# Substitutions in a minibinder against a DUF3127 domain-containing protein

The target is a DUF3127 domain-containing protein.

Target sequence: MEVTGKIKVVGAEQQISASFKKRELVVTTDEQYPQSIMIEFVQDKADLLNSYNVGEDVKVSINLGGREWVNPQGETKYFNSIKGWRIERLATAQAPSPQSPPMPTAETFEPAVSFKEEEHDDLPF

Starting binder: SPYVERAVQAFVDYVMDELDEAEDEEEVNDVASDGVKIAKDFADEYDAEEVKELLKNYIENSDNPRHRKVFKILYDVAEDKVNS

Predicted complex (target, then binder):
Amino acid sequence: MEVTGKIKVVGAEQQISASFKKRELVVTTDEQYPQSIMIEFVQDKADLLNSYNVGEDVKVSINLGGREWVNPQGETKYFNSIKGWRIERLATAQAPSPQSPPMPTAETFEPAVSFKEEEHDDLPF
Amino acid sequence: SPYVERAVQAFVDYVMDELDEAEDEEEVNDVASDGVKIAKDFADEYDAEEVKELLKNYIENSDNPRHRKVFKILYDVAEDKVNS
Repeated sequence: MEVTGKIKVVGAEQQISASFKKRELVVTTDEQYPQSIMIEFVQDKADLLNSYNVGEDVKVSINLGGREWVNPQGETKYFNSIKGWRIERLATAQAPSPQSPPMPTAETFEPAVSFKEEEHDDLPF
Repeated sequence: SPYVERAVQAFVDYVMDELDEAEDEEEVNDVASDGVKIAKDFADEYDAEEVKELLKNYIENSDNPRHRKVFKILYDVAEDKVNS
């Protein structure tokens, strides 16, 4: 099972215990109605993300997980997970990498992305 | 605790995926050995009774003999910590 799209977020490593870690990757799919899909990379798979940056086009191999869990109150709950085990670059290069911050020449500047901009999508709330 | 539940869920998912990818018993034993090291750290860093009970729930809800075998080993690690 595969997810194809552009990297939106490369999460920092999360140390869950002394011997257990994960990273989260968010990919915007290139479907007719794009989706932002969060994919977990656990343990050694987290290291696969070390060479990837926001804006790259990738194909991510995933496993869907689903577990039933009965809480102490006897309620049955279900959770799903999307787990990455392979990532590879696609040949379409285009998005600027995060290490190339989008600078207009204009000097300057501060990397304050709060410089508004369009999209107008600061949250409406 | 919801945090411990999420942490154990991520660990269980990892072990199940590694077991499903194992091609022979040697790889299964490697997954089990790795899982024991991780389970010991969970039992030391979190409430060992809670870790044990969460692992028990996953054993009881699994139909996969390979998963049940390995998770019993991990459960015993947490139980040993509880009893020490």

Every structure and every effect on binding here is a computational prediction, not a measurement.

## Design 1: Y14→V, E21→Y, I38→R

Would these substitutions make the binder hold the target more firmly than its parent, the best design so far?

Result: No, far less firmly, by prediction.

In the starting binder, Y14 on helix 1 rests against target F20, V42 and Q43, and I38 on helix 2 also meets F20. The variant cannot be placed reliably. Shrinking one F20 partner and charging another may spoil a hydrophobic patch, though E21→Y could contribute too.

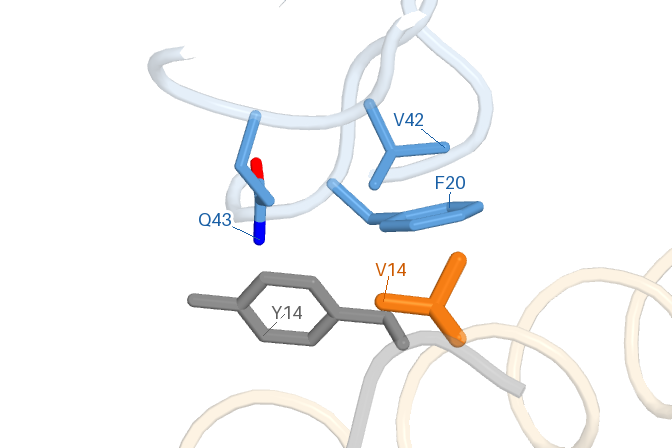
Y14→V near target F20, V42 and Q43, with the old side chain gray, the new one orange and target residues blue. Here and below, any dashes link polar atoms that lie close in one sampled model; some don't hold up in repeat predictions, and the text doesn't count them.

## Design 2: Y14→W, L54→F

Would this variant bind more weakly than the parent, or more strongly?

Result: Probably neither; the predictions are roughly equal.

Binder W14 keeps tyrosine's contacts with target F20, V42 and Q43, while F54 on helix 3 leans on target W69 as leucine does. Both sites seem to accept extra bulk without profiting from it, and the parent stays.

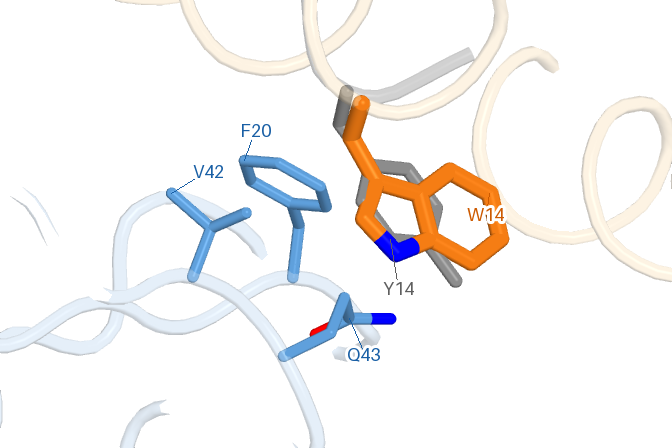
Y14→W beside target F20, V42 and Q43.

## Design 3: F11→W, K37→L

Is this pair deleterious to binding?

Result: Yes, it is predicted to be deleterious.

The binder docks differently. Its position 11 leaves target F20 for W69, and its position 37 moves from the edge of target S19 onto F79. Tryptophan may be too large for the original fit, but the lost lysine could also matter.

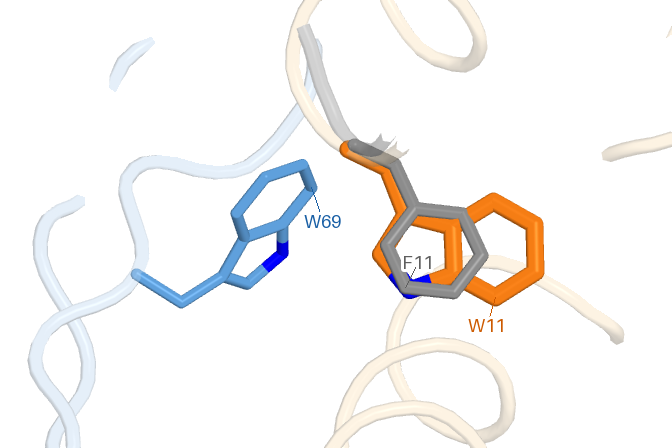
F11→W near target W69, with the old binder laid onto the new pose.

## Design 4: E18→S, E45→M

If you ordered this variant, should you expect better or worse binding?

Result: Worse; predicted binding drops.

The parent's E45, on helix 2, sits against target S17 and A18 and hydrogen-bonds to the A18 backbone. Methionine cannot replace that bond well, which may help explain a different pose: binder M45 meets target P72, and previously unengaged position 18 bonds to target R67.

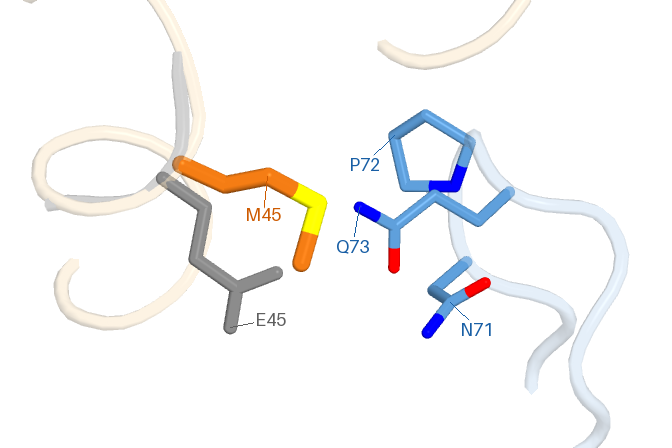
E45→M near target N71, P72 and Q73, with the old binder laid onto the new pose.

## Design 5: I38→W, N57→L

Are these substitutions a help, a hindrance, or neither?

Result: A large hindrance to modelled binding.

Binder W38 reaches target S19 and Q43 as well as F20. L57 keeps target W69 and adds P72, but lacks asparagine's hydrogen bond to the target V70 backbone. The pose shifts, separating binder A10 from target F20 and breaking binder D13's bond to target S81. New local contacts may come at the expense of the overall fit.

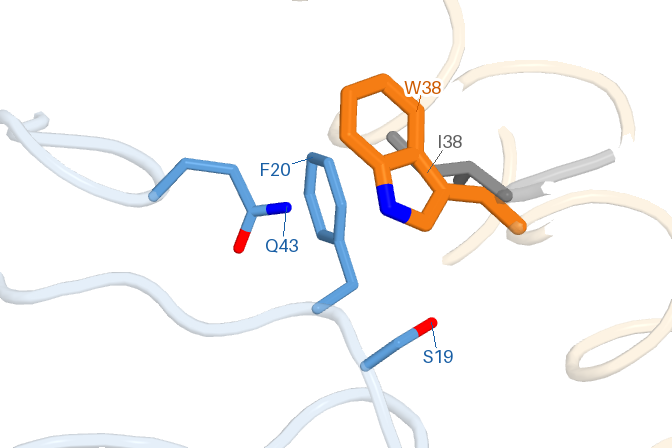
I38→W beside target S19, F20 and Q43.

## Design 6: A10→L, Y58→F

How is binding affected by this pair?

Result: Positively, by a large predicted margin.

On helix 1, A10 reaches only target F20, whereas leucine spans F20, K22, E40 and V42, plausibly filling spare room over the target's strands. On helix 3, F58 keeps target R67 but gives up W69. Leucine offers the more visible explanation, although neither substitution is tested alone. Both are carried forward in the new parent.

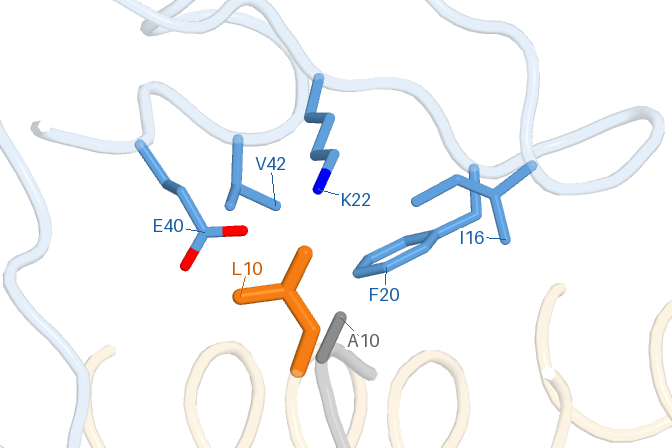
A10→L among target I16, F20, K22, E40 and V42.

## Design 7: F11→L, N61→Q

Would the binder grip the target more firmly with these changes?

Result: No, the predicted grip is much weaker.

Binder F11 lies against target F20, but leucine only grazes it. Position 61 stays peripheral. Binder L10 also loses target E40, and D13 loses its salt bridge to target K83, suggesting that the ring at 11 helps seat helix 1.

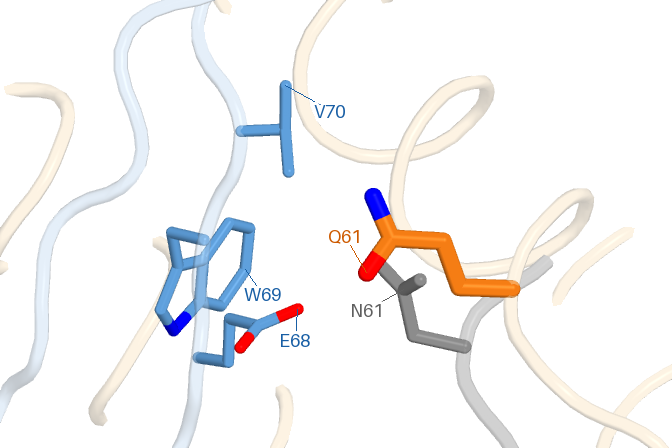
N61→Q near target E68, W69 and V70.

## Design 8: E5→P, Q9→I, I38→S

Is this variant weaker or stronger than the parent?

Result: Weaker, the prediction says.

Proline removes binder E5's contact with target W69 and its salt bridge to K77. Binder position 9 trades target R67 for W69 while keeping F79, and S38 swaps a nonpolar contact with target F20 for a hydrogen bond to S19. The gains apparently fail to cover the losses.

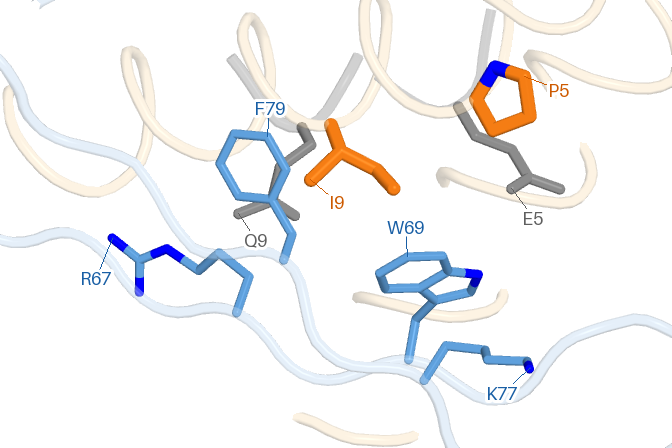
Q9→I and E5→P near target R67, W69, K77 and F79.

## Design 9: D17→Q, F58→L, N61→M

Do these substitutions harm binding?

Result: Yes, they are computed to be harmful.

Binder D17's salt bridge to target K83 becomes a hydrogen bond from neutral glutamine, and L58 scarcely reaches target R67. Binder M61 settles against target E68, W69 and V70, but that may not repay losing a charge pair and an aromatic face against arginine.

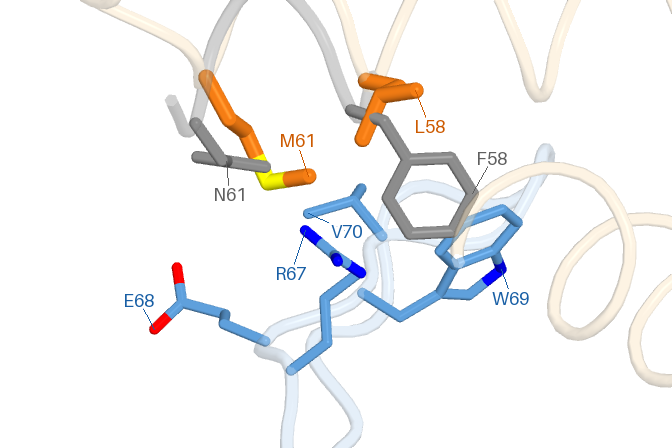
N61→M and F58→L beside target R67, E68, W69 and V70.

## Design 10: D30→R, F42→M, S62→A

Is this a better or worse candidate to order than the parent?

Result: Worse; modelled binding falls.

Binder F42, on helix 2, covers target I16 and F20, whereas methionine only brushes I16 and S17. Binder positions 30 and 62 have no lasting target contact before or after. The missing ring is the visible suspect, though indirect effects of the other two remain possible.

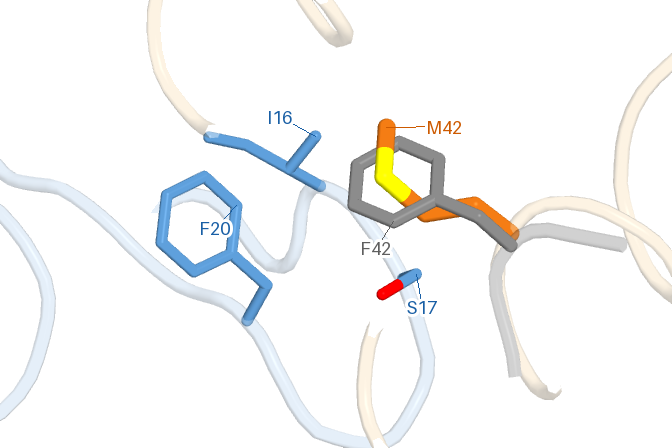
F42→M beside target I16, S17 and F20.

## Design 11: E5→W, V12→Y, N57→L

What is the verdict on these three: help, hindrance, or neither?

Result: A hindrance, by prediction.

Binder W5 meets target W69 and F79, and Y12 reaches target R67 more fully than valine. However, the binder loses E5's salt bridge to target K77, N57's bond to the target V70 backbone and D13's bond to target S81. The added nonpolar surface seems a poor exchange here.

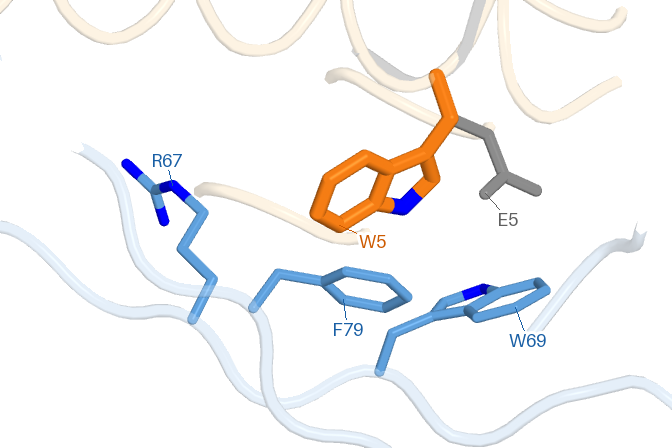
E5→W near target R67, W69 and F79, with the old binder laid onto the new pose.

## Design 12: Q9→M, F42→M, N57→S

How does binding respond to this combination?

Result: It hardly changes in the prediction.

Binder M42 again slips off target I16 and F20, and S57 loses the bond to target V70. Binder M9 trades target R67 for W69 and keeps F79. A flexible, nonpolar side chain against those rings may compensate, or F42→M may cost less than design 10 suggests. The parent stays.

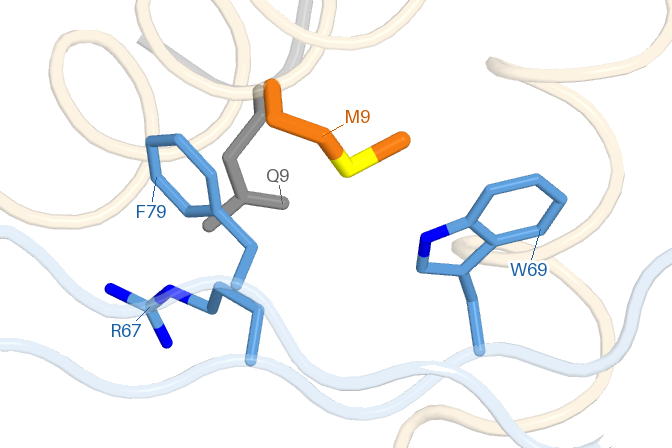
Q9→M beside target R67, W69 and F79.

## Design 13: R6→Y, Q9→R, V12→A

Would these helix 1 substitutions tighten the binder's hold?

Result: No, the predicted hold is about as firm as before.

Binder R6's salt bridge to target E40 gives way to tyrosine hydrogen bonds with K22 and E40, perhaps a fair trade. R9 retains target F79, and A12 sacrifices only a glancing contact with target R67. None is carried forward.

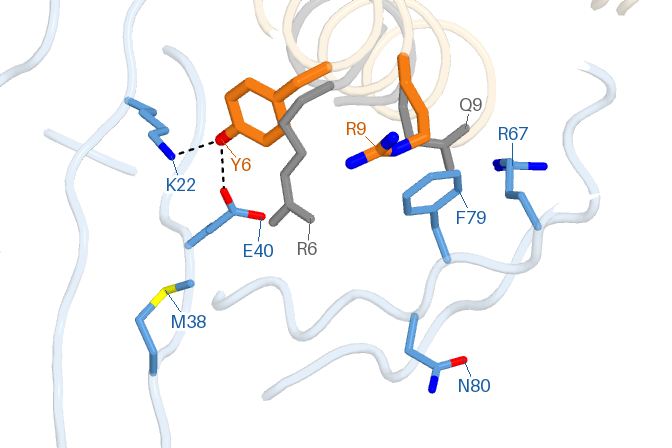
R6→Y and Q9→R near target K22, E40, R67 and F79.

## Design 14: F11→L, E21→Y

Would this pair weaken binding or strengthen it?

Result: Weaken it greatly, according to the prediction.

Binder L11 again falls almost out of reach of target F20, and L10 again loses target E40. Position 21, previously free, only skims target N63. Two large drops sharing F11→L point toward a need for phenylalanine, although neither isolates it.

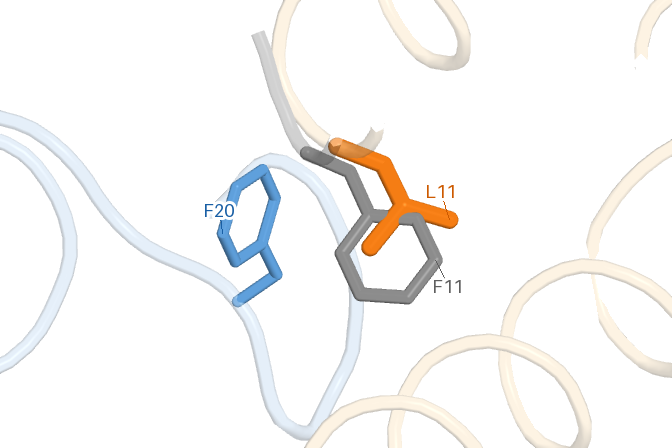
F11→L beside target F20.

## Design 15: A7→L, L10→R, Y46→H

Is this set detrimental to binding?

Result: Yes, computed binding suffers.

Binder R10 forms a salt bridge with target E40, but sits near positively charged K22 and abandons leucine's contacts with F20 and V42. In the binder's loop, H46 loses tyrosine's bond to the target I16 backbone. Closer contact between binder L7 and I16 apparently cannot make up the difference.

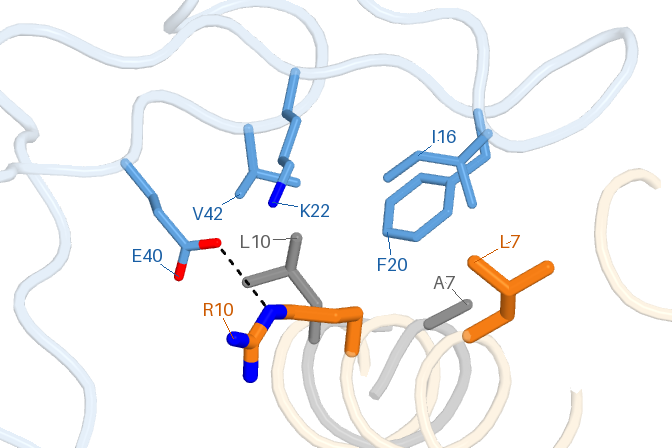
L10→R and A7→L among target I16, F20, K22, E40 and V42.

## Design 16: R6→K, K37→F, D41→I

Would ordering this variant get you a better binder or a worse one?

Result: Much worse; predicted binding drops sharply.

Binder K6 loses arginine's salt bridge to target E40, and I41 cannot make aspartate's hydrogen bond to target S19. The binder adopts another pose, with F37 on target F79 and I41 on target W69. A new greasy patch on helix 2 may encourage this competing arrangement.

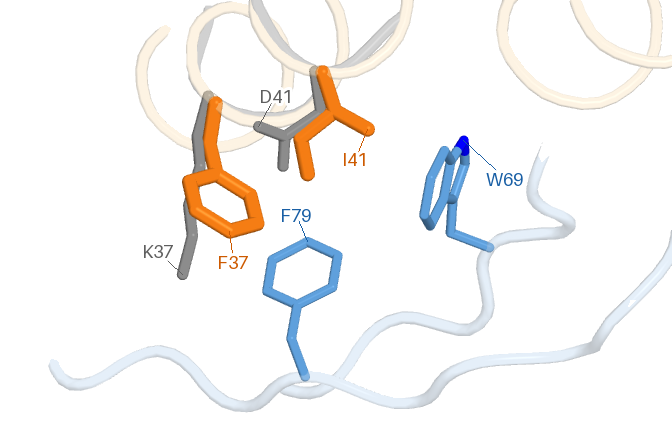
D41→I and K37→F near target W69 and F79, with the old binder laid onto the new pose.

## Design 17: D13→L, L54→V, N61→Q

Do these substitutions help, hinder, or do neither?

Result: They help predicted binding.

Binder position 13 gives up salt bridges to target R67 and K83 and a hydrogen bond to S81, and instead nestles against G65 and F79. Glycine leaves room for leucine, which may also avoid the cost of stripping water from a charge.

Binder V54 lets go of target W69, while once-peripheral position 61 lies along target R67 and bonds to the E68 backbone. Binder L10 gains target K83, and D17 bonds to target N63. No single substitution can take the credit, and all three enter the new parent.

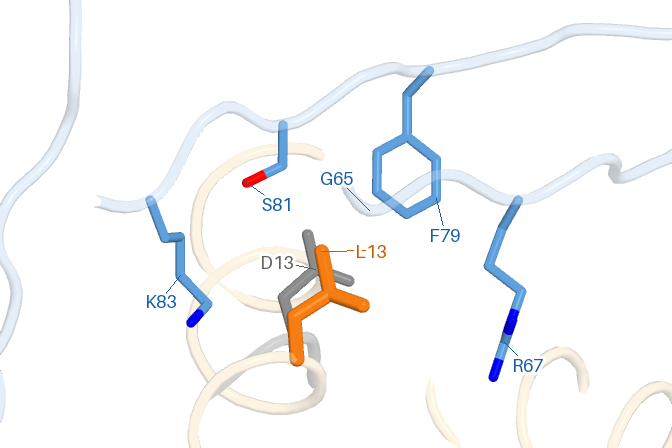
D13→L among target G65, R67, F79, S81 and K83.

## Design 18: R6→E, I38→V, F42→Y

How do these changes affect binding?

Result: Negatively, in the prediction.

Reversing the charge at binder position 6 removes the salt bridge to target E40, and the glutamate lies against target F79 instead. Binder V38 and Y42 keep their predecessors' partners, so the reversal is the likelier cause. Binder D17's bond to target N63 also disappears.

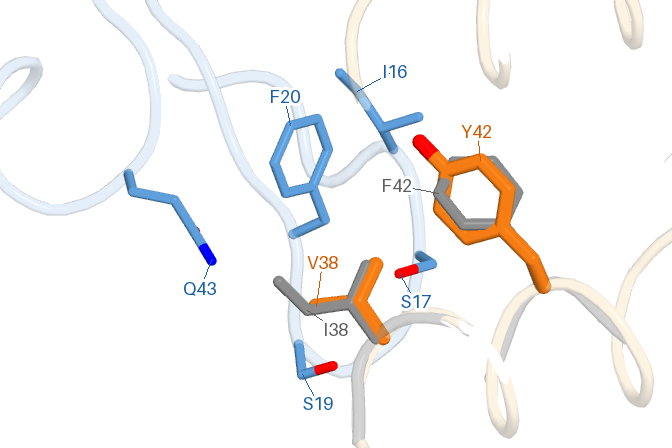
F42→Y and I38→V near target I16, S17, S19, F20 and Q43.

## Design 19: L13→G, D41→L, F58→D

Would the binder hold on more firmly with these three?

Result: No, far less firmly, as modelled.

The pose shifts and all three positions disengage: 13 from target G65 and F79, 41 from target A18 and S19, and 58 from target R67 and F79. Each helix loses an attachment point, and glycine may also loosen helix 1.

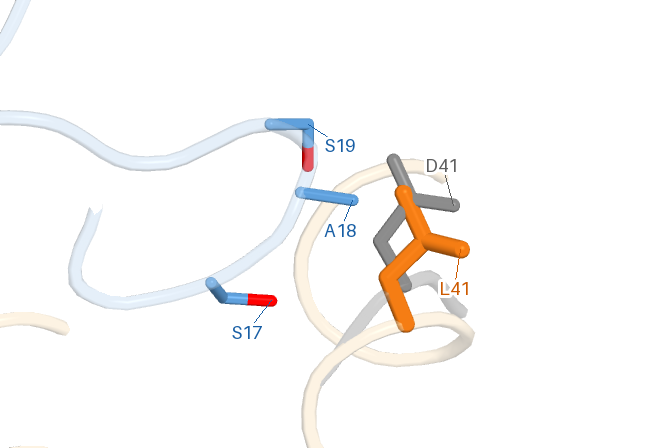
D41→L near target S17, A18 and S19.

## The final binder

Design 17 is the best overall, with predicted binding far better than the start. It carries A10→L, D13→L, L54→V, Y58→F and N61→Q, and its interface is confidently modelled.

Final sequence: SPYVERAVQLFVLYVMDELDEAEDEEEVNDVASDGVKIAKDFADEYDAEEVKEVLKNFIEQSDNPRHRKVFKILYDVAEDKVNS

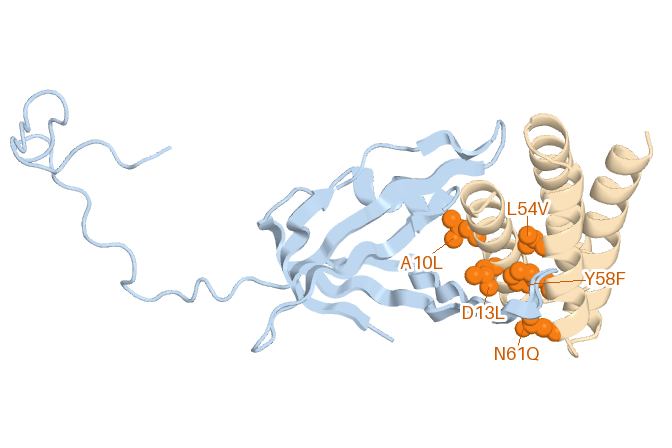
The final complex, with the target pale blue, the binder pale orange and side chains that differ from the start as orange spheres.

## What this target wants from a binder

The predictions favor a hydrophobic cluster around target F20, built from binder L10, F11, Y14, I38 and F42. Substitutions were made in groups, so individual preferences are inferences. Leucine looks preferable to alanine or arginine at 10, and phenylalanine to leucine or tryptophan at 11. Position 14 accepts tyrosine or tryptophan, while every design replacing I38 fares worse.

Along target G65, R67 and F79, the favored binder offers leucine at 13, phenylalanine at 58 and a glutamine at 61 that reaches the target backbone.

Around these patches, the predictions favor matched polar partners: binder R6 with target E40 (a hydrogen-bonding tyrosine is tolerated), D17 with target K83, D41 with target S19, and E45 and Y46 with the target backbone at A18 and I16.

They disfavor like charges near target E40 or K22, charges within the F20 cluster, and hydrophobic replacements at binder positions 37, 41 and 45, which repeatedly accompany an altered pose.